Scientist: The target is the putative Se/S carrier protein-like domain-containing protein from Bacillota, or possibly one domain of it: MKDLKHYVLMPNSAEAMKLYQKMQERGIQSTLAPTPREADHCCGVCILYEDADRKEDIRKIAELNGFKIDCLWDMENKDNPNRNKFC

The starting nanobody, numbered sequentially along its chain, is: QVQLVESGGGLVQAGGSLRLSCAASGFTHPVWRMEWYRQAPGKEREGVAAIYTDGHGTRYADSVKGRFTISRDNAKNTVYLQMNSLKPEDTAVYYCNVIEALSDYELKFYWGQGTQVTVSA

Structure prediction before any mutation:
Amino acid sequence: MKDLKHYVLMPNSAEAMKLYQKMQERGIQSTLAPTPREADHCCGVCILYEDADRKEDIRKIAELNGFKIDCLWDMENKDNPNRNKFC
Amino acid sequence: QVQLVESGGGLVQAGGSLRLSCAASGFTHPVWRMEWYRQAPGKEREGVAAIYTDGHGTRYADSVKGRFTISRDNAKNTVYLQMNSLKPEDTAVYYCNVIEALSDYELKFYWGQGTQVTVSA
């Protein structure tokens, strides 16, 4: 099973903060986070959310409020200490 | 406990200058970035200037480039906004925003109470 981090990449910090606030109001577990270097493009603030099943809810919230999402982006969790156990 | 104390706002004529200050204290994790935002009546809060704590850069909104300068005194943990050539359009409540990096995955944003800047024609 893949252990993934789920990110919402935003055009700027102000848009990230606005969407994050709306996500908190809807009970979506998330944090404002530094944008991972692997994403190599966007503003330095993004949203890290916990539940992959909430992806479509996030899109709907952004659409309803007129916030532009640059990308919903997943990456492998680097903090998994057993990642290399099966080499 | 985290505290942000803003000062330096007021009433000024167009073409004048003001210097805003934001003194920050009480952080238990590294301060990652300090920013100034503003909100005019009936408008959404917008970013004005940002400074990274590592000294690698500053950023400005296009509407203030060349007129405003953000700076930081690391010894006092204080951020400043020098505002020159002020225009009536700069009238707003100005907010200090300090960003604490709790981890590689979590930022915490702290806001000041705001300071009013009014620029008369």

Every structure and binding outcome here is predicted by computation, and none is measured.

If the binder carried p.Leu107Phe, would its predicted binding get stronger?

Colleague: No, it would weaken sharply. Leu107, in the binder's CDR3, makes a backbone-to-backbone hydrogen bond with target Leu32 and nestles against target Leu32, Ala33, Pro34 and Val45. With phenylalanine, no reliable complex emerges. The ring is hydrophobic too, but may be too bulky and rigid for this patch. Leucine stays.

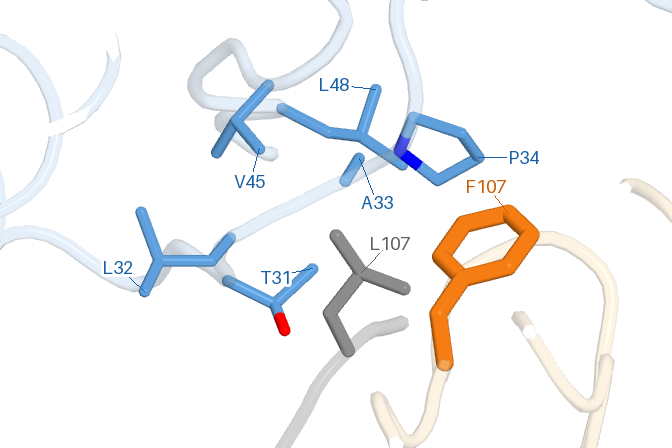
Binder p.Leu107Phe near target Leu32, Ala33, Pro34 and Val45, with the old side chain gray, the new one orange and target residues blue. The close-ups each come from a single predicted structure, whose polar contacts are dashed; the text goes by what most predictions agree on, which may be fewer bonds.

Scientist: Suppose p.Ala101Lys were introduced. What would happen to binding?

Colleague: It is predicted to improve. Ala101 in CDR3 has no consistent contact with the target, whereas lysine reaches target Pro34. Its long hydrocarbon stem can lie against a proline ring while its charged tip stays in water, which may explain the gain. This variant becomes the parent sequence.

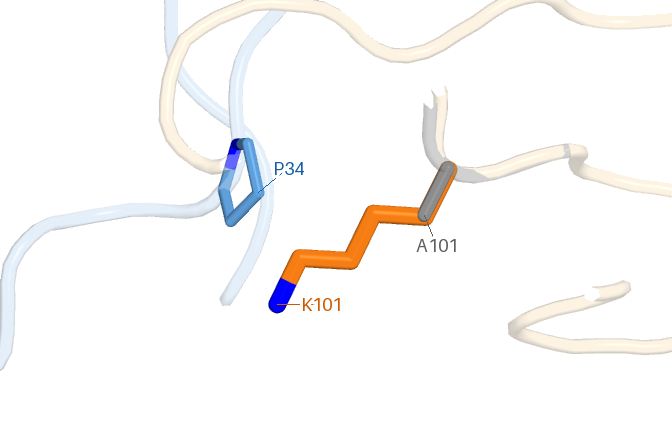
Binder p.Ala101Lys beside target Pro34.

Scientist: Does the p.Ser103Gln variant represent an improvement?

Colleague: No, a predicted regression. Ser103 in CDR3 grazes target Pro34, and glutamine holds no lasting contact. Elsewhere, binder Glu35 gains a hydrogen bond to target Ser13, and binder Tyr37 bonds to the backbone of target Ser13 and Ala14, but binder Glu44 loses its salt bridge with target Lys18. That trade may be unfavorable, so serine stays.

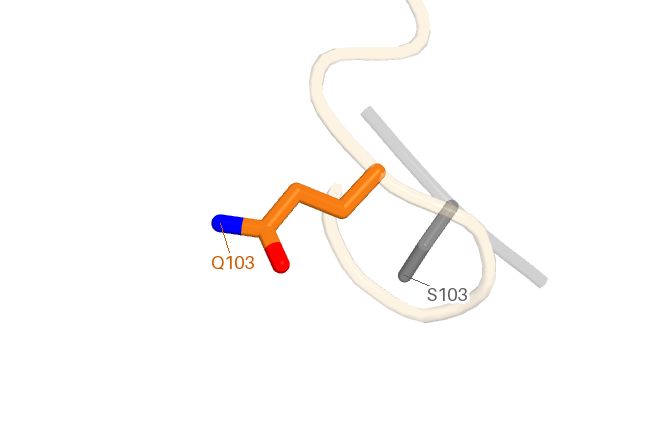
Binder p.Ser103Gln, with no target residue near enough to draw.

Scientist: Tell me whether p.Phe109Leu affects how the binder binds.

Colleague: It seems to: predicted binding improves greatly. Phe109 in CDR3 rests on target Met17, Leu32 and Val45, while leucine sits against target Ser13 and Met17. Binder Trp32 loses touch with target Val45, but binder Glu35 now hydrogen-bonds to target Ser13, and binder Tyr37 meets target Asn12 and bonds to the backbone of Ser13. Leucine probably fits the target helix better and lets these polar groups settle onto it. The parent sequence now carries p.Ala101Lys+p.Phe109Leu.

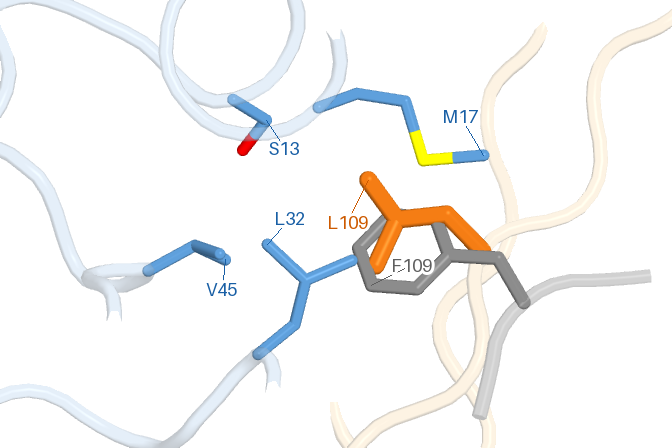
Binder p.Phe109Leu with target Ser13, Met17, Leu32 and Val45.

Scientist: Good or bad for binding: p.Asp104Arg?

Colleague: Neither, by the predictions. Asp104 in CDR3 only brushes target Pro34. Arginine lies against target Lys78, bringing two positive charges together, so any benefit of the contact may be offset by repulsion. The parent sequence keeps aspartate.

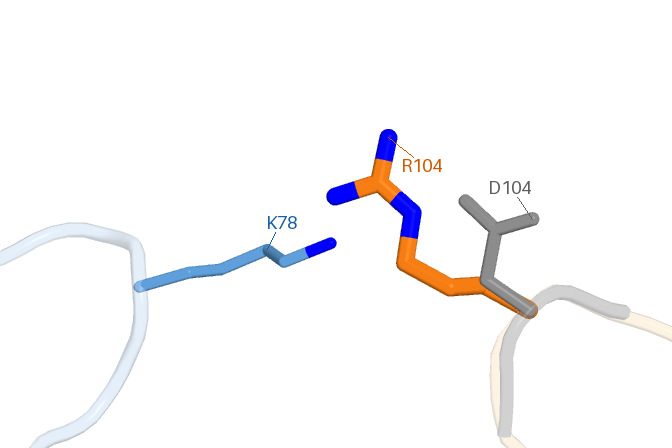
Binder p.Asp104Arg next to target Lys78.

Scientist: If the binder carried p.Glu106Met, would binding get stronger?

Colleague: No, it is expected to stay about the same. Glu106 in CDR3 leans on Thr31, in a target strand, and methionine does likewise. The contact seems to need side-chain bulk more than a negative charge. Glutamate stays.

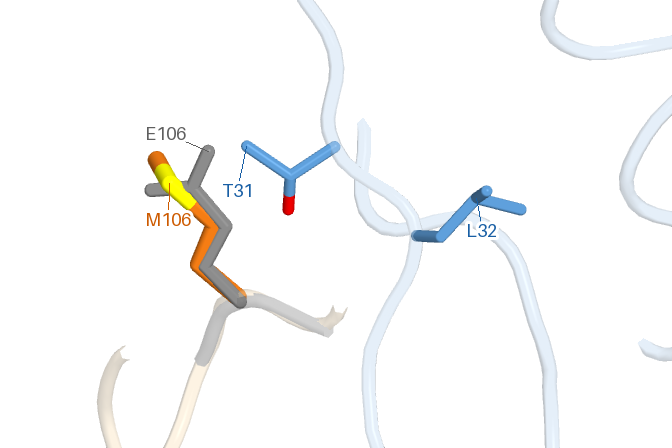
Binder p.Glu106Met near target Thr31 and Leu32.

Scientist: Suppose p.Tyr52Leu were introduced. What would happen?

Colleague: Predicted binding would weaken. Tyr52 in CDR2 just reaches Gly44, in a target loop, and the shorter leucine has no stable contact. So faint a touch hardly explains the loss, though the ring might also support neighboring binder residues. Tyrosine is retained.

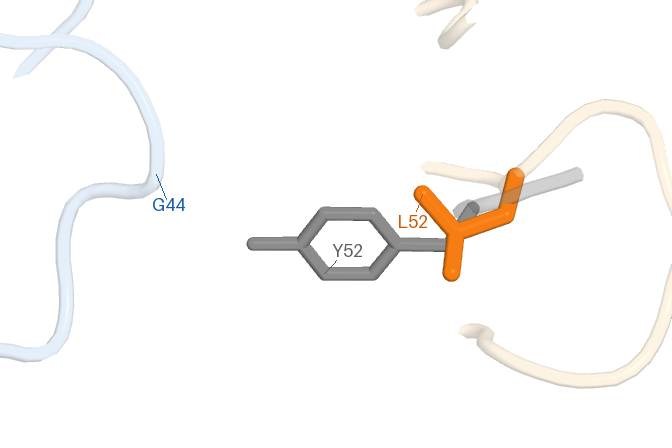
Binder p.Tyr52Leu near target Gly44.

Scientist: Does the p.Leu109Glu variant represent an improvement?

Colleague: No, a large predicted regression. Binder Leu109 lies against target Ser13 and Met17, and with glutamate the binder has no dependable placement. Burying a carboxylate beside methionine would strip away its water without supplying a countercharge, which is a plausible cause. Leucine stays.

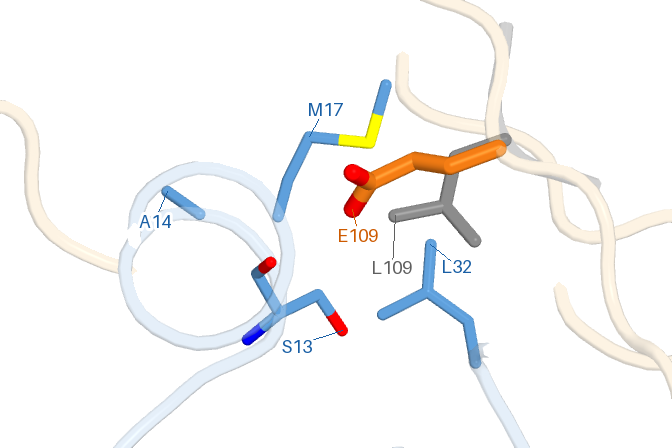
Binder p.Leu109Glu laid onto the parent sequence's pose, with target Ser13, Ala14, Met17 and Leu32.

Scientist: Tell me whether p.Leu107Pro affects binding.

Colleague: It seems to: predicted binding falls steeply, and no convincing complex forms. Proline lacks a backbone amide hydrogen and constrains the chain, so it could disrupt binder Leu107's backbone pairing with target Leu32. It also has less reach toward target Ala33, Pro34 and Val45. The substitution is dropped.

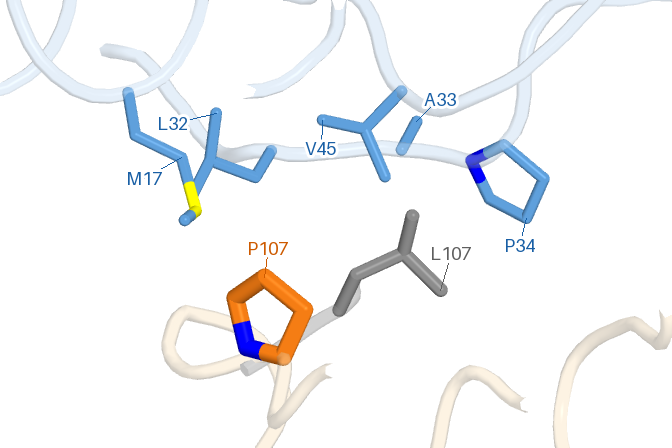
Binder p.Leu107Pro with target Met17, Leu32, Ala33, Pro34 and Val45.

Scientist: Good or bad for binding: p.Leu107Lys?

Colleague: Bad, as modelled, and the binder docks differently. In place of leucine's contacts around target Leu32, binder Lys107 rests on target Cys71 and Trp73 and pairs its backbone with target Leu72 and Asp74. The original hydrophobic patch probably accommodates a charge poorly. Taken with phenylalanine and proline, this suggests that shape, backbone geometry and nonpolar character all matter here. Leucine remains.

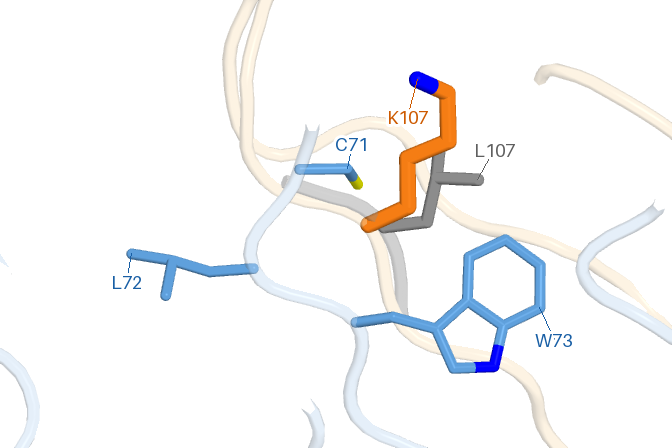
Binder p.Leu107Lys with target Cys71, Leu72 and Trp73, the old binder laid onto the new pose.

Scientist: If the binder carried p.Lys101Val, would binding get stronger?

Colleague: No, it is predicted to become much weaker, with no trustworthy binding arrangement. In the current parent sequence, Lys101 only skims target Pro34, so that contact alone cannot account for such a drop. Valine branches close to the backbone, unlike lysine or the original alanine, and may distort CDR3. Lysine stays.

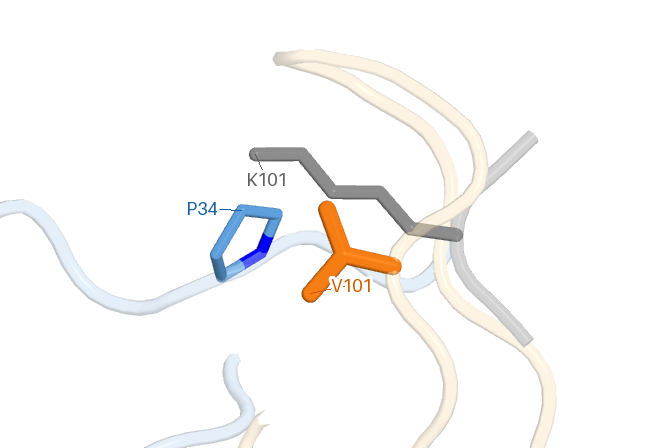
Binder p.Lys101Val beside target Pro34.

Scientist: Suppose p.Leu109Val were introduced. What would happen to binding?

Colleague: It would be expected to weaken greatly. Valine keeps leucine's contact with target Met17 but loses target Ser13. Binder Trp32 regains target Val45, yet binder Tyr37 loses both target Asn12 and its bond to the Ser13 backbone, and binder Trp111 leaves target Ala14. Being hydrophobic appears insufficient: phenylalanine may be too large and valine too short to seat the binder as leucine does. The parent sequence is unchanged.

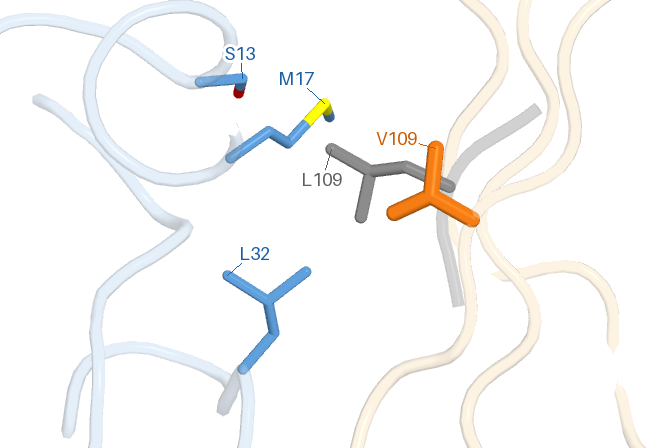
Binder p.Leu109Val with target Ser13, Met17 and Leu32.

Scientist: Does the p.His29Gly variant represent an improvement?

Colleague: No, a regression in predicted binding. Neither histidine nor glycine at this CDR1 position keeps in contact with the target, so the contacts offer no explanation. Glycine might loosen the loop that carries binder Trp32. Histidine stays.

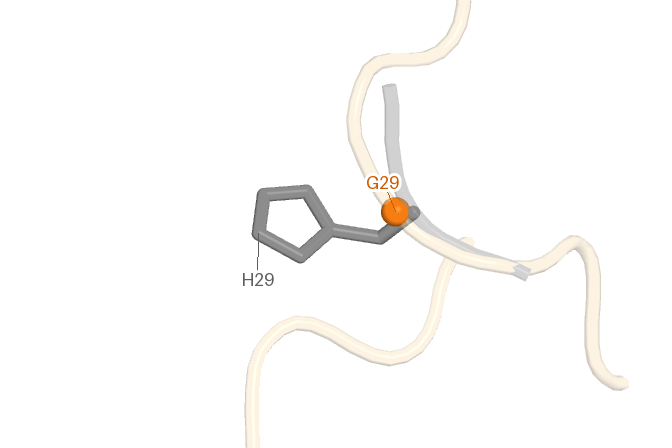
Binder p.His29Gly, with no target residue close enough to show.

Scientist: Tell me whether p.Asp104Gly affects binding.

Colleague: It seems to: modelled binding is far weaker. Beyond aspartate's faint touch on target Pro34, binder Trp32 loses target Gly44, and binder Tyr105 loses both its contact with target Lys5 and its backbone hydrogen bond to target Thr31. Since arginine is tolerated, the missing negative charge is an unlikely cause. Glycine's flexibility more plausibly unsettles CDR3. Aspartate is kept.

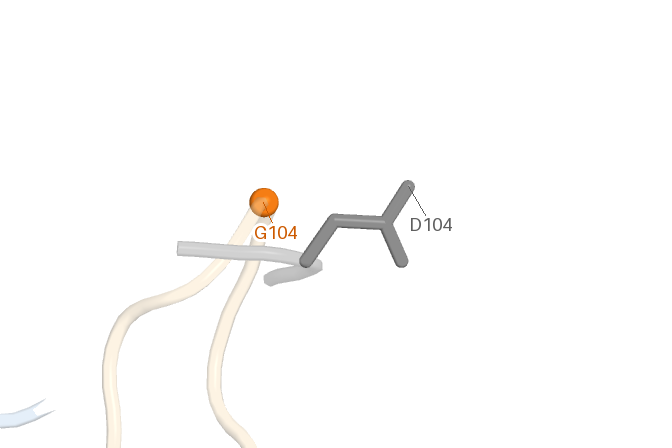
Binder p.Asp104Gly, with no target residue within drawing range.

Scientist: Good or bad for binding: p.Asn97Thr?

Colleague: Bad, according to the prediction. Asn97, at the base of the binder's CDR3, lightly touches target Ser13, and threonine makes no regular contact. That small change leaves the cause uncertain, although asparagine's amide may suit the polar surroundings of Ser13 better than a shorter, branched side chain. Asparagine stays.

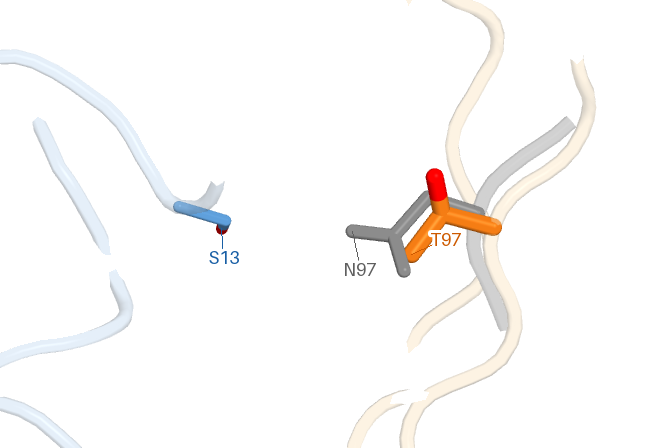
Binder p.Asn97Thr near target Ser13.

Scientist: If the binder carried p.Glu106Ile, would binding get stronger?

Colleague: No, predicted binding would hold roughly level. Isoleucine sits against target Thr31 just as glutamate and methionine do. This binder position seems to accept quite different side chains, with no reward for added hydrophobicity. The parent sequence keeps glutamate.

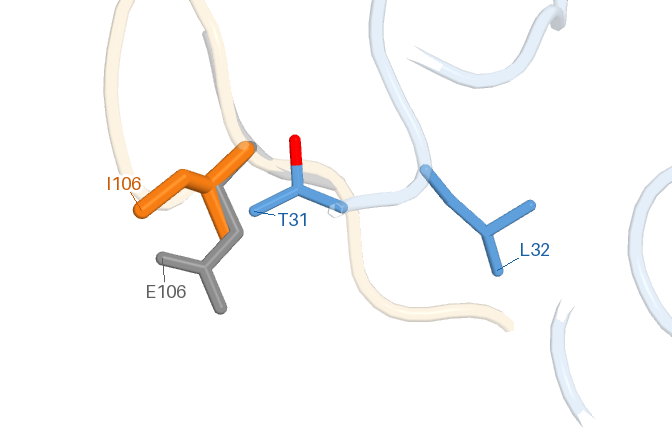
Binder p.Glu106Ile near target Thr31 and Leu32.

Scientist: Suppose p.Asn97His were introduced. What would happen?

Colleague: Predicted binding would weaken markedly. Histidine makes fuller contact with target Ser13 than asparagine does, and binder Leu109 picks up target Leu32. However, binder Glu35 loses its hydrogen bond to target Ser13, and binder Tyr37 loses target Asn12 and its bond to the backbone of target Ala14. The ring probably crowds this polar cluster, so closer contact at one residue comes at its neighbors' expense. Asparagine remains.

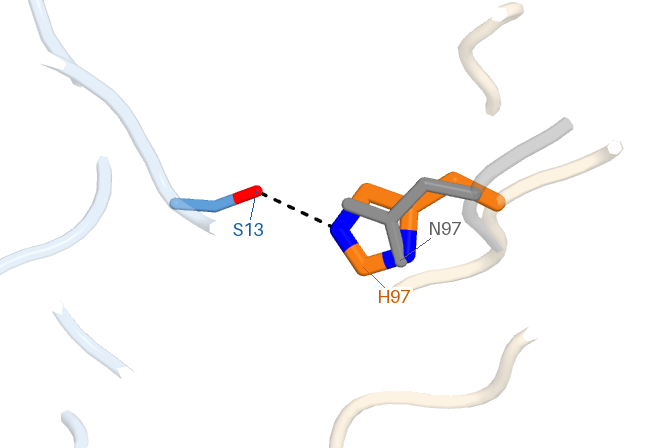
Binder p.Asn97His against target Ser13.

Scientist: Does the p.Asp104Glu variant represent an improvement?

Colleague: No, predicted binding is neither better nor worse. Glutamate keeps the charge and grazes target Pro34 as aspartate does. This fits a binder position where having a side chain matters more than its length or charge. Aspartate stays.

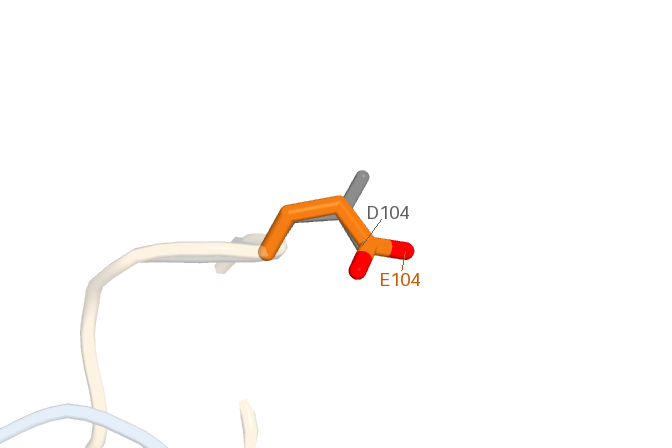
Binder p.Asp104Glu, with no target residue near enough to appear.

Scientist: Which design comes out best overall?

Colleague: The one carrying p.Ala101Lys+p.Phe109Leu. It is predicted to bind far better than the starting nanobody, and its interface is modelled with confidence. Its sequence is: QVQLVESGGGLVQAGGSLRLSCAASGFTHPVWRMEWYRQAPGKEREGVAAIYTDGHGTRYADSVKGRFTISRDNAKNTVYLQMNSLKPEDTAVYYCNVIEKLSDYELKLYWGQGTQVTVSA

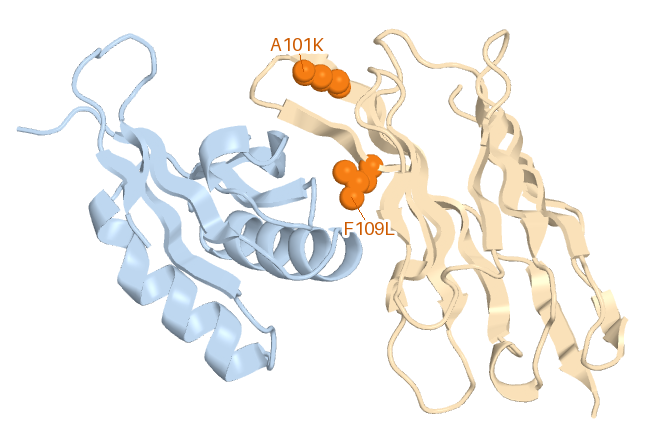
The whole final complex, with the target pale blue, the binder pale orange and the side chains changed by p.Ala101Lys+p.Phe109Leu as orange spheres.

Scientist: What does this target want from a binder?

Colleague: The predictions favor a well-fitted leucine at each of binder positions 107 and 109. Leu107 pairs its backbone with target Leu32 and covers target Ala33, Pro34 and Val45, while Leu109 sits on Ser13 and Met17 of the target helix. Beside them, binder Tyr105 contacts target Lys5, Thr31 and Leu48, and binder Trp32 rests on target Pro34 and Gly44.

Around that helix, the models favor hydrogen-bonding partners: binder Glu35 for target Ser13, and binder Tyr37 for the backbone of target Ser13 and Ala14. Binder Trp111 adds contact with target Ala14, and binder Glu44 forms a salt bridge with target Lys18, despite lying near the like-charged target Glu15. None of these binder residues, nor Tyr105 or Trp32, is substituted here, so their importance is inferred from contacts.

At the binder's margins, the predictions favor lysine at 101 and keeping His29, Tyr52, Asn97 and Ser103, even though these touch the target little or not at all. Position 106 tolerates methionine or isoleucine, and 104 tolerates arginine or glutamate. They disfavor phenylalanine or the tested charged residues at 107 and 109, proline at 107, valine at 101 or 109, glycine at 29 or 104, and extra bulk at 97 that could crowd the hydrogen bonds around target Ser13.